# Side-chain substitutions in a minibinder for a bacterial antibiotic biosynthesis monooxygenase

The target was a bacterial antibiotic biosynthesis monooxygenase.

Target sequence: MAEVNRLDWHIAPLRADRWLDLWEPAAAKMPAYGAKSWSLTRGVDDPLAFQQTSVWEQRSDFERYWFSEEIGAARTAIIDLYDKPLLPTWHTLLVAE

Starting binder sequence: MTKREKEIIEKILLILRYAESEAEQAIKNYSERIKKAKSGEEKIKIAKFLVLALKKVAKRFAKSIEKVLQ

Co-folded model of the target and the binder:
Amino acid sequence: MAEVNRLDWHIAPLRADRWLDLWEPAAAKMPAYGAKSWSLTRGVDDPLAFQQTSVWEQRSDFERYWFSEEIGAARTAIIDLYDKPLLPTWHTLLVAE
Amino acid sequence: MTKREKEIIEKILLILRYAESEAEQAIKNYSERIKKAKSGEEKIKIAKFLVLALKKVAKRFAKSIEKVLQ
């Protein structure tokens, strides 16, 4: 069944607009690599916190996306904008509507 | 290897791959910024930020591996 990838971003002060401008186009490429859906949400209580989720039939498709040359270049361009190293995690999709 | 041991090792290897990628991207970014900086003072400041970034990567990923080993 489908698996959910989760990334918890924390953006450095004063960098959120620039980060989003640069990163959202790269996140939007996930469907081209096989993501069934994705979302990017911003924290209400901490507006520097962003949660990225995406749904995949195969974890290896996310790995191909994440380690691709084009996404690697996007990640290089923005890595100084966030202040918490990223650790992608996987979750079993139990319910979705 | 037992099924449990195999699952633990697979988790650790994946964490290590993510850690390597984070470190690689930080090194690429900060190296380019060091090359572009116009003064030795600014170059050294950027290098100190790289050291901090690498320490954060090591700390976070070691903590994640530690949890998997418990």
């Amino acid at each position: 069944m489908a698996e959910v990838n989760r990334l918890d971003w924390h953006i450095a002060p004063l960098r959120a607009d620039r980060w989003l401008d640069l990163w959202e186009p790269a996140a939007a490429k996930m469907p081209a690599y096989g993501a069934k859906s994705w979302s990017l949400t911003r924290g209400v209580d901490d507006p520097l916190a962003f949660q990225q989720t995406s749904v995949w039939e195969q974890r290896s498709d996310f790995e191909r996306y994440w380690f691709s040359e084009e996404i690697g270049a996007a990640r290089t361009a923005i890595i100084d904008l966030y202040d918490k190293p990223l650790l992608p995690t996987w979750h079993t999709l139990l319910v979705a509507e | 290897m037992t099924k449990r041991e195999k699952e633990i090792i697979e988790k650790i290897l994946l964490i290590l791959r993510y850690a390597e990628s984070e470190a690689e991207q930080a090194i690429k970014n900060y190296s380019e910024r060091i090359k572009k900086a116009k003064s030795g003072e600014e170059k050294i400041k950027i290098a100190k930020f790289l050291v901090l970034a690498l320490k954060k990567v090591a700390k976070r990923f070691a903590k994640s591996i530690e949890k998997v080993l418990q």

Every structure here, and every gain, loss or tie, is a computational estimate rather than a measurement.

## L14R and E22R

Let's begin on the binder's first helix, with L14R and E22R. L14 only grazed target E63 and W90. E22 formed a salt bridge with target R75, hydrogen-bonded to Y82 and the L86 backbone, and lay against P85 and L86.

The modelled interface deteriorated sharply from the starting design, our baseline, and the binder could not be placed reliably. A positive charge facing target R75 was a plausible cause, though L14R may have contributed.

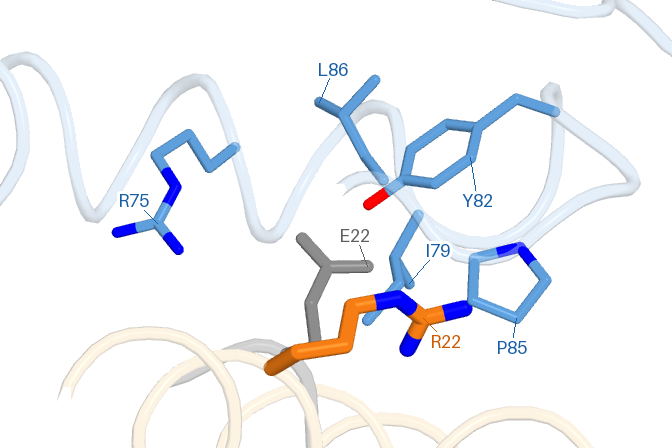
Binder substitution E22R is shown with the old side chain in gray, the new one in orange, and target R75, I79, Y82, P85 and L86 in blue. Throughout, dashed lines are the polar contacts of just the one model drawn; some don't hold up in repeat predictions, and the text doesn't count them.

## F61L

On the second helix, F61L replaced a ring that rested against target L87.

This mutant ranked worse. The leucine made no lasting contact, the binder moved, and its E22 lost the salt bridge to target R75. The larger ring may have helped hold the binder in position.

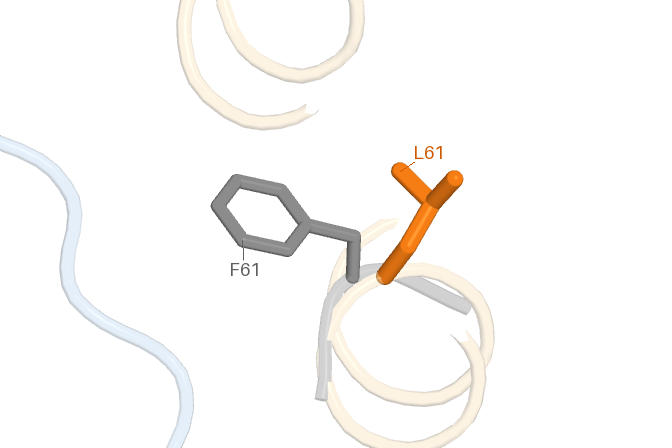
F61L is shown with the old binder overlaid on the new pose and no target residue near enough to draw.

## N29L

Binder N29 hydrogen-bonded to target D80 and the T76 backbone, and touched I79 and D80. What would N29L do?

It was predicted to be harmless, and the baseline stayed. Leucine gave up the hydrogen bonds but still met target I79 and D80, so nonpolar contact perhaps made up the difference.

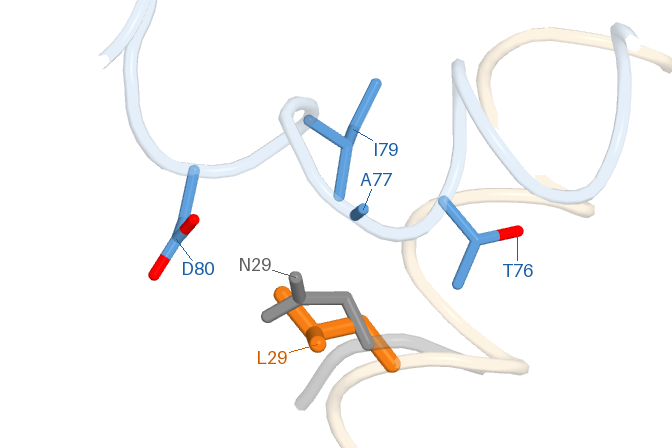
N29L is shown beside target T76, A77, I79 and D80.

## Y30L

Next door, Y30L replaced a tyrosine that merely brushed target D80.

The substitution was computed to be unfavorable. Leucine reached target T76, but the binder settled differently, and its E22 lost hold of target R75, P85 and L86. The tyrosine may have mattered more for positioning than for direct contact.

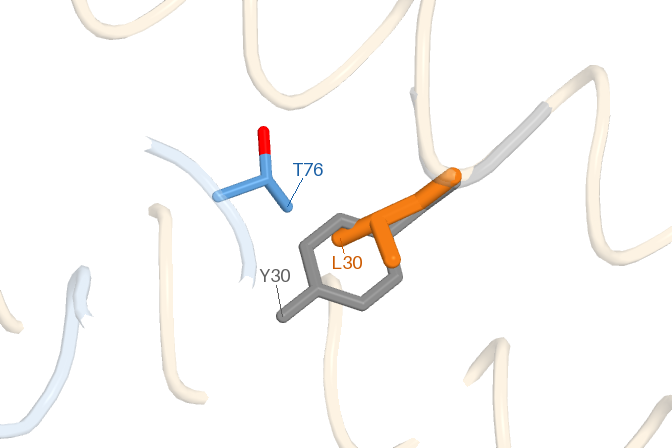
Y30L is shown near target T76, with the old binder overlaid on the new pose.

## R17G and E22K

R17G replaced an arginine that paired with target E63 and leaned on F67. E22K replaced the glutamate that paired with target R75.

This mutant was expected to be a much weaker binder, and no dependable binding arrangement emerged. Both salt-bridging side chains were gone, and glycine tends to loosen helices, so either substitution could have been responsible.

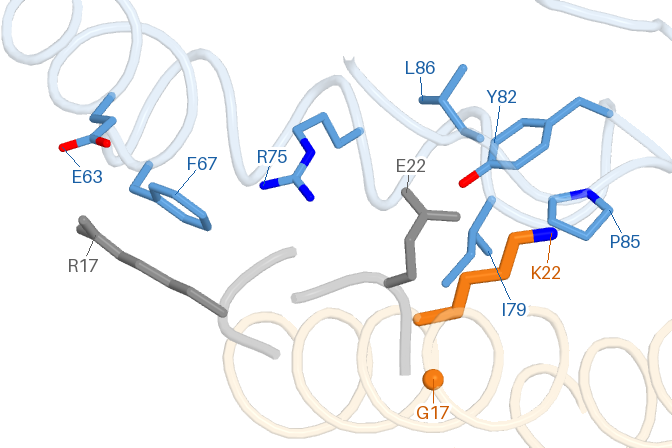
E22K and R17G are shown with target E63, F67, R75, I79, Y82, P85 and L86.

## Y30F and A53F

Y30F removed the hydroxyl from the tyrosine skimming target D80. A53F, on the second helix, enlarged an alanine with no regular target contact.

The modelled interface improved, and this pair became the baseline. F30 lay against target D80, while F53 reached I79, Y82 and P85. Binder Y18 also gained a hydrogen bond to target W90, though it left L87. Covering a hydrophobic patch with F53 seemed the likelier benefit, but neither substitution was tested alone.

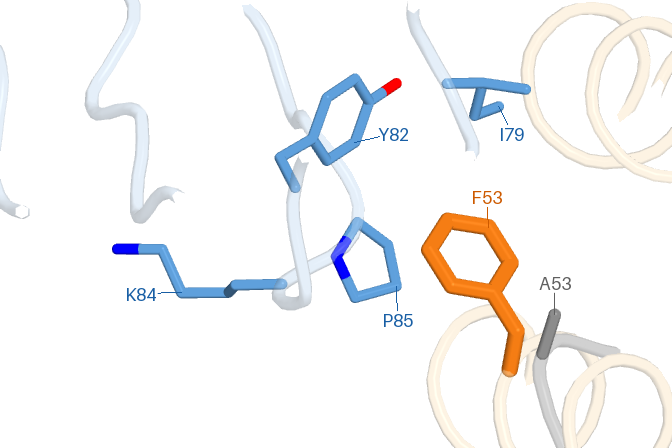
A53F is shown among target I79, Y82, K84 and P85.

## N29L and K56R

N29L now returned, together with K56R. N29 still hydrogen-bonded to target T76 and D80, while K56 hydrogen-bonded to the target's D83 backbone and touched P85.

The pair ranked far worse than the new baseline. R56 kept the lysine's contacts, and L29 touched target I79 and D80 without hydrogen bonds, just as when it was harmless. The contacts did not explain so large a drop.

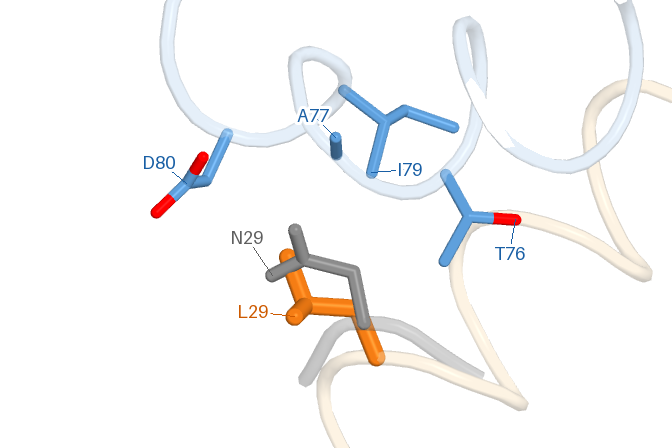
N29L is shown with target T76, A77, I79 and D80.

## N29V

N29V put a short, branched side chain in place of the asparagine linked to target T76 and D80.

It was predicted to be harmful. Valine touched target T76 and I79 but not D80, and binder F53 lost I79. Valine's shorter reach and poorer fit to helices might explain why it fared worse than leucine alone had earlier.

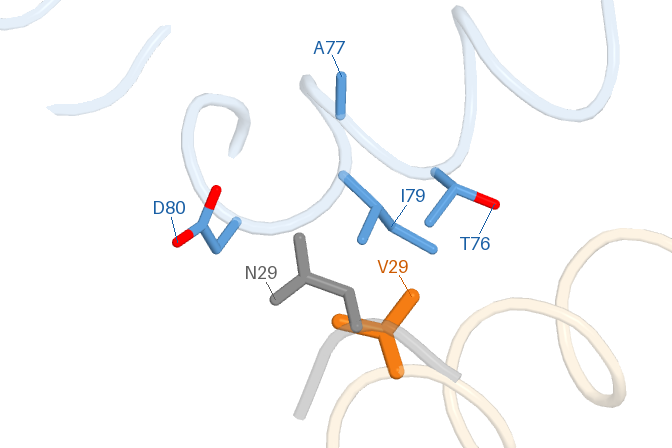
N29V is shown next to target T76, A77, I79 and D80.

## R33K and R60I

R33K changed the residue salt-bridged to target D80. R60I replaced an arginine that touched target K84 and L87 and hydrogen-bonded to the P85 backbone, with its positive charge close to that of K84.

The mutant ranked about the same and was not adopted. K33 kept the salt bridge, and I60 met target P85 and L87. Relief from repulsion may have been offset by lost hydrogen bonds, including the one from binder N29 to target D80.

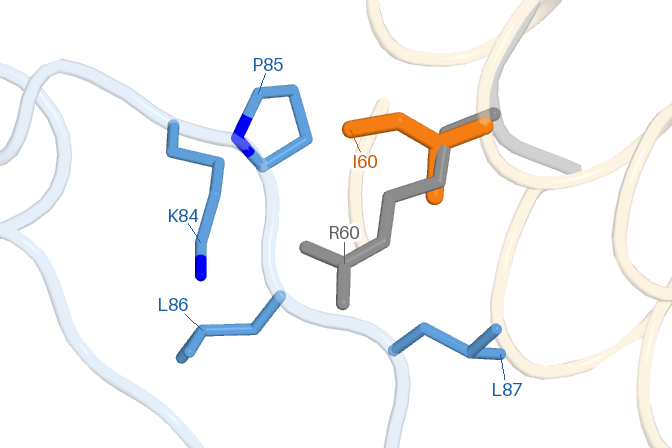
R60I is shown alongside target K84, P85, L86 and L87.

## S21Y

Binder S21 sat against target F67 and hydrogen-bonded to R75. S21Y put a ring there.

The modelled interface deteriorated. Tyrosine touched target W66, F67 and G72, but the bond to R75 disappeared, as did binder Q25's contact with R75. A small polar residue apparently suited this spot better.

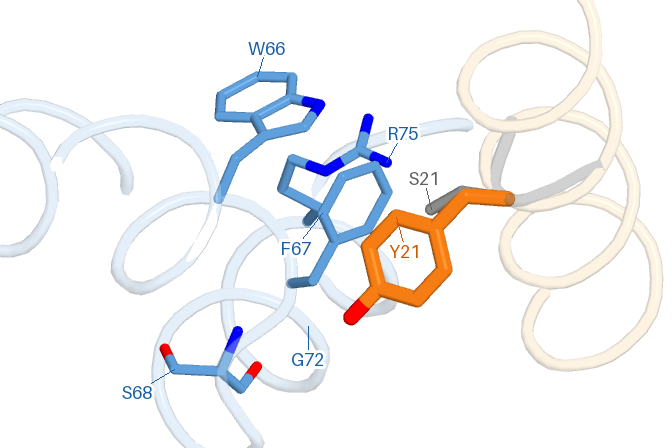
S21Y is shown with target W66, F67, S68, G72 and R75.

## E22W

E22W changed only the glutamate that tied together target R75, Y82, P85 and L86.

The substitution was computed to be highly unfavorable. Tryptophan touched target I79 and still hydrogen-bonded to Y82, but lost the R75 salt bridge and the L86 backbone bond. Together with the arginine and lysine mutants, this suggested that the site wanted an acidic side chain.

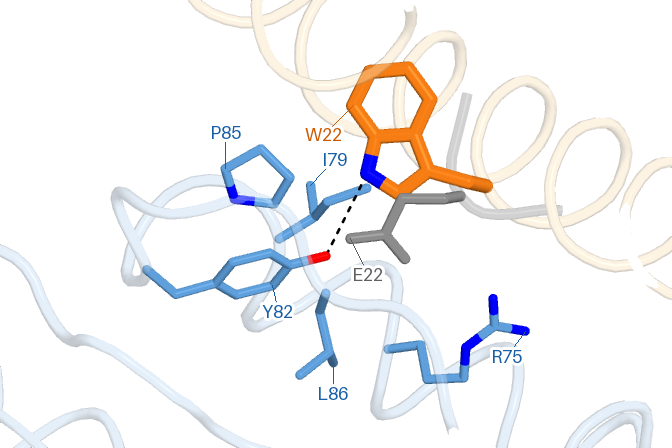
E22W is shown amid target R75, I79, Y82, P85 and L86.

## Y18I and A26Y

Y18I replaced a tyrosine nestled against target F62, W66, F67 and P88 and hydrogen-bonded to W90. A26Y enlarged an alanine touching target I79.

The pair was predicted to be very harmful, leaving no trustworthy model of the complex. Losing the ring from that aromatic cluster, crowding target I79, or both could account for it.

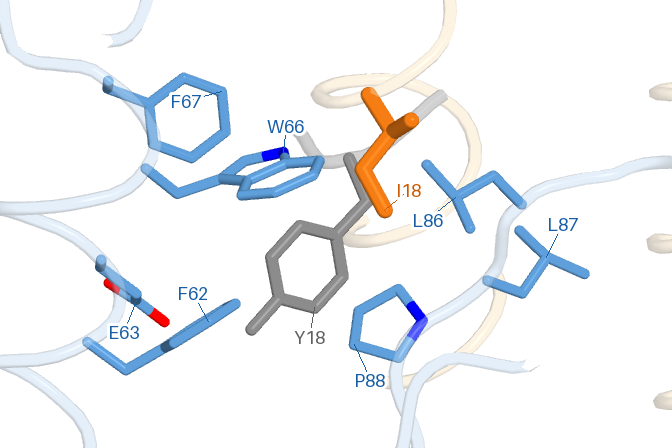
Y18I is shown with target F62, E63, W66, F67, L86, L87 and P88.

## N29F

Back at position 29, N29F offered an aromatic ring to the asparagine's partners, target T76, I79 and D80.

This mutant ranked worse. The ring touched the same residues without hydrogen bonding, and binder R33 fitted less closely against target D80. Since leucine alone had been tolerated, shape probably mattered as well as polarity.

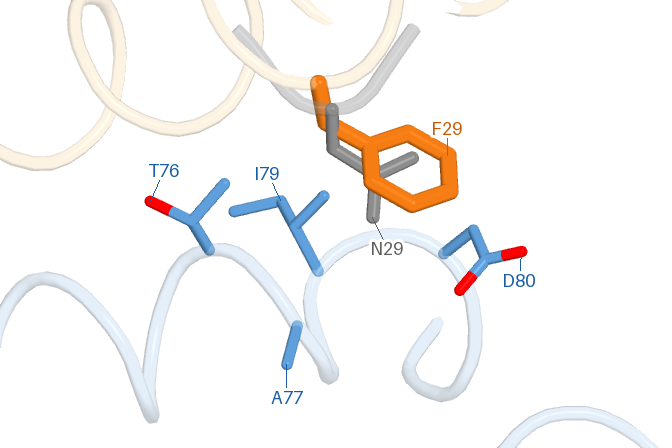
N29F is shown against target T76, A77, I79 and D80.

## A26L

A26L lengthened the alanine facing target I79.

The result was expected to be a weaker binder. Leucine still touched target I79, but binder F53 left I79 for D83 and K84, and binder K56 lost its bond to the D83 backbone. The extra bulk seemed to displace useful neighbors.

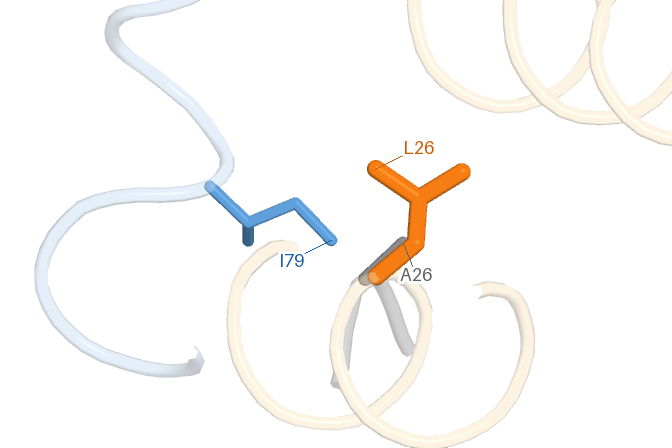
A26L is shown with target I79.

## Q25H

Q25H replaced a glutamine that lay along target G72, R75 and T76 and hydrogen-bonded to T76.

It was predicted to be helpful and joined the baseline. Histidine kept the T76 bond and added one to the target's G72 backbone, while binder E22 gained contact with target I79. A compact polar ring may have presented its bonding groups better to this target helix.

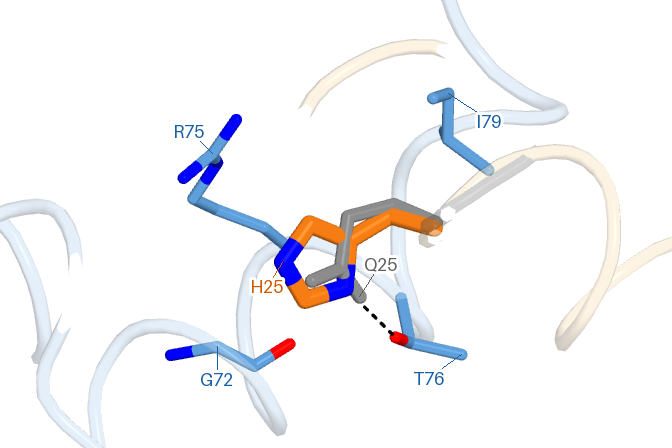
Q25H is shown beside target G72, R75, T76 and I79.

## S21N and F30H

S21N altered the serine that met target F67 and R75, and F30H altered the ring resting on target D80.

Together they were computed to be unfavorable. N21 kept the F67 contact and the R75 hydrogen bond, and H30 stayed against D80, so the contacts offered no explanation.

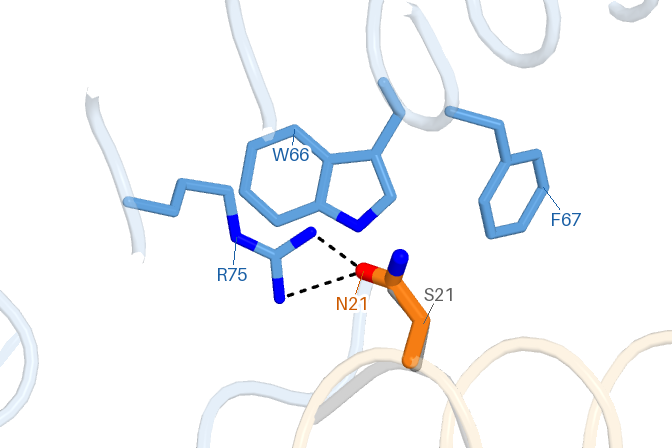
S21N is shown with target W66, F67 and R75.

## F30N and R60I

F30N removed the ring beside target D80, and R60I again replaced the arginine near target K84, P85 and L87.

The modelled interface was essentially unchanged, so the baseline stood. N30 had no persistent target contact, I60 touched target P85 and L87, and binder K28 picked up target T76. The ring at position 30 appeared dispensable in this combination.

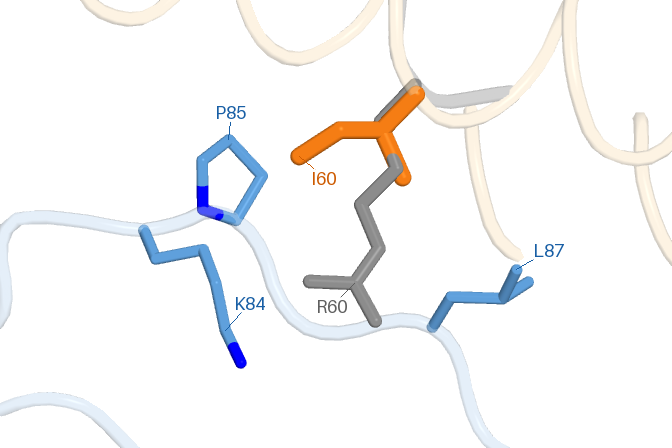
R60I is shown near target K84, P85 and L87.

## S21W

S21W put the largest side chain in place of the serine bonded to target R75.

The modelled interface deteriorated badly. Tryptophan touched target W66, F67 and G72 and hydrogen-bonded to the W66 backbone, but lost R75. As with tyrosine, the added contact apparently could not repay that loss and the probable crowding.

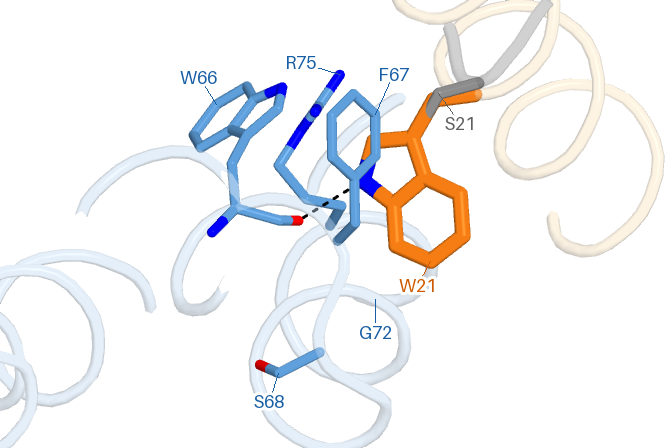
S21W is shown among target W66, F67, S68, G72 and R75.

## R60M and I65K

R60M replaced the arginine that hydrogen-bonded to the target's P85 backbone and sat near the like charge of K84. I65K changed a second-helix residue with no consistent target contact.

This mutant ranked better and became the baseline. M60 lay along target P85, L86 and L87, binder Y18 regained L87, and K65 still made no lasting contact. Isoleucine had also removed the charge at position 60 without a gain, so methionine's flexible reach may have mattered, although I65K could share the credit.

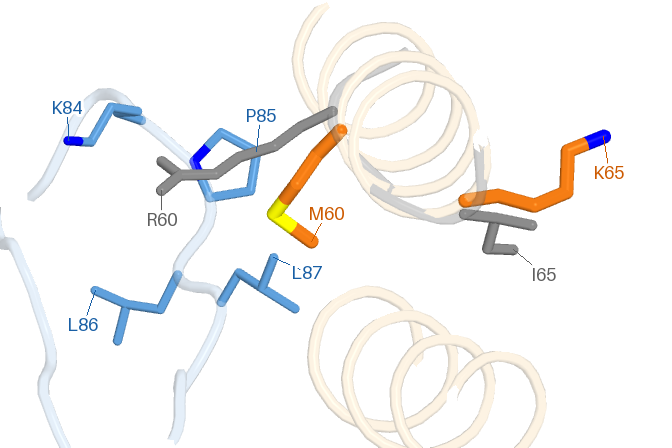
R60M and I65K are shown with target K84, P85, L86 and L87.

## What this target wants from a binder

That last mutant was the best overall. It carried Q25H, Y30F, A53F, R60M and I65K, ranked far better than the starting design, and had a confidently predicted interface.

Final binder sequence: MTKREKEIIEKILLILRYAESEAEHAIKNFSERIKKAKSGEEKIKIAKFLVLFLKKVAKMFAKSKEKVLQ

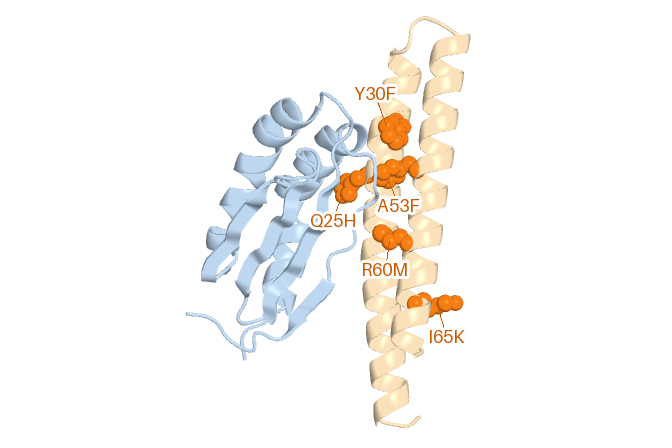
The final complex is shown with the target in pale blue, the binder in pale orange, and the side chains that differ from the start as orange spheres.

So what did the predictions favor? On the binder's first helix, they favored glutamate at 22, pairing with target R75 and hydrogen-bonding to Y82 and the L86 backbone. Around it, they preferred a small serine at 21, histidine at 25 against target G72 and T76, and alanine at 26 beside target I79. Nothing tried at 29 bettered asparagine.

The best model also kept binder Y18 in the target's aromatic cluster, and positive charges at 17 and 33 opposite target E63 and D80, although those positions were only changed in pairs.

On the second helix, the predictions favored hydrophobic side chains facing target I79 and the loop from Y82 to L87: phenylalanine at 53 and methionine at 60, each introduced with a partner substitution. Binder K56 and V57 remained against target P85. Phenylalanine at 61 outranked leucine when tested, though it was not among the final contacts.

The predictions argued against giving up the acid at 22, adding bulk at 21 or 26, and placing valine or phenylalanine at 29. Larger side chains appeared in improved designs where there was open hydrophobic surface to cover, and ranked worse where a small residue already fitted.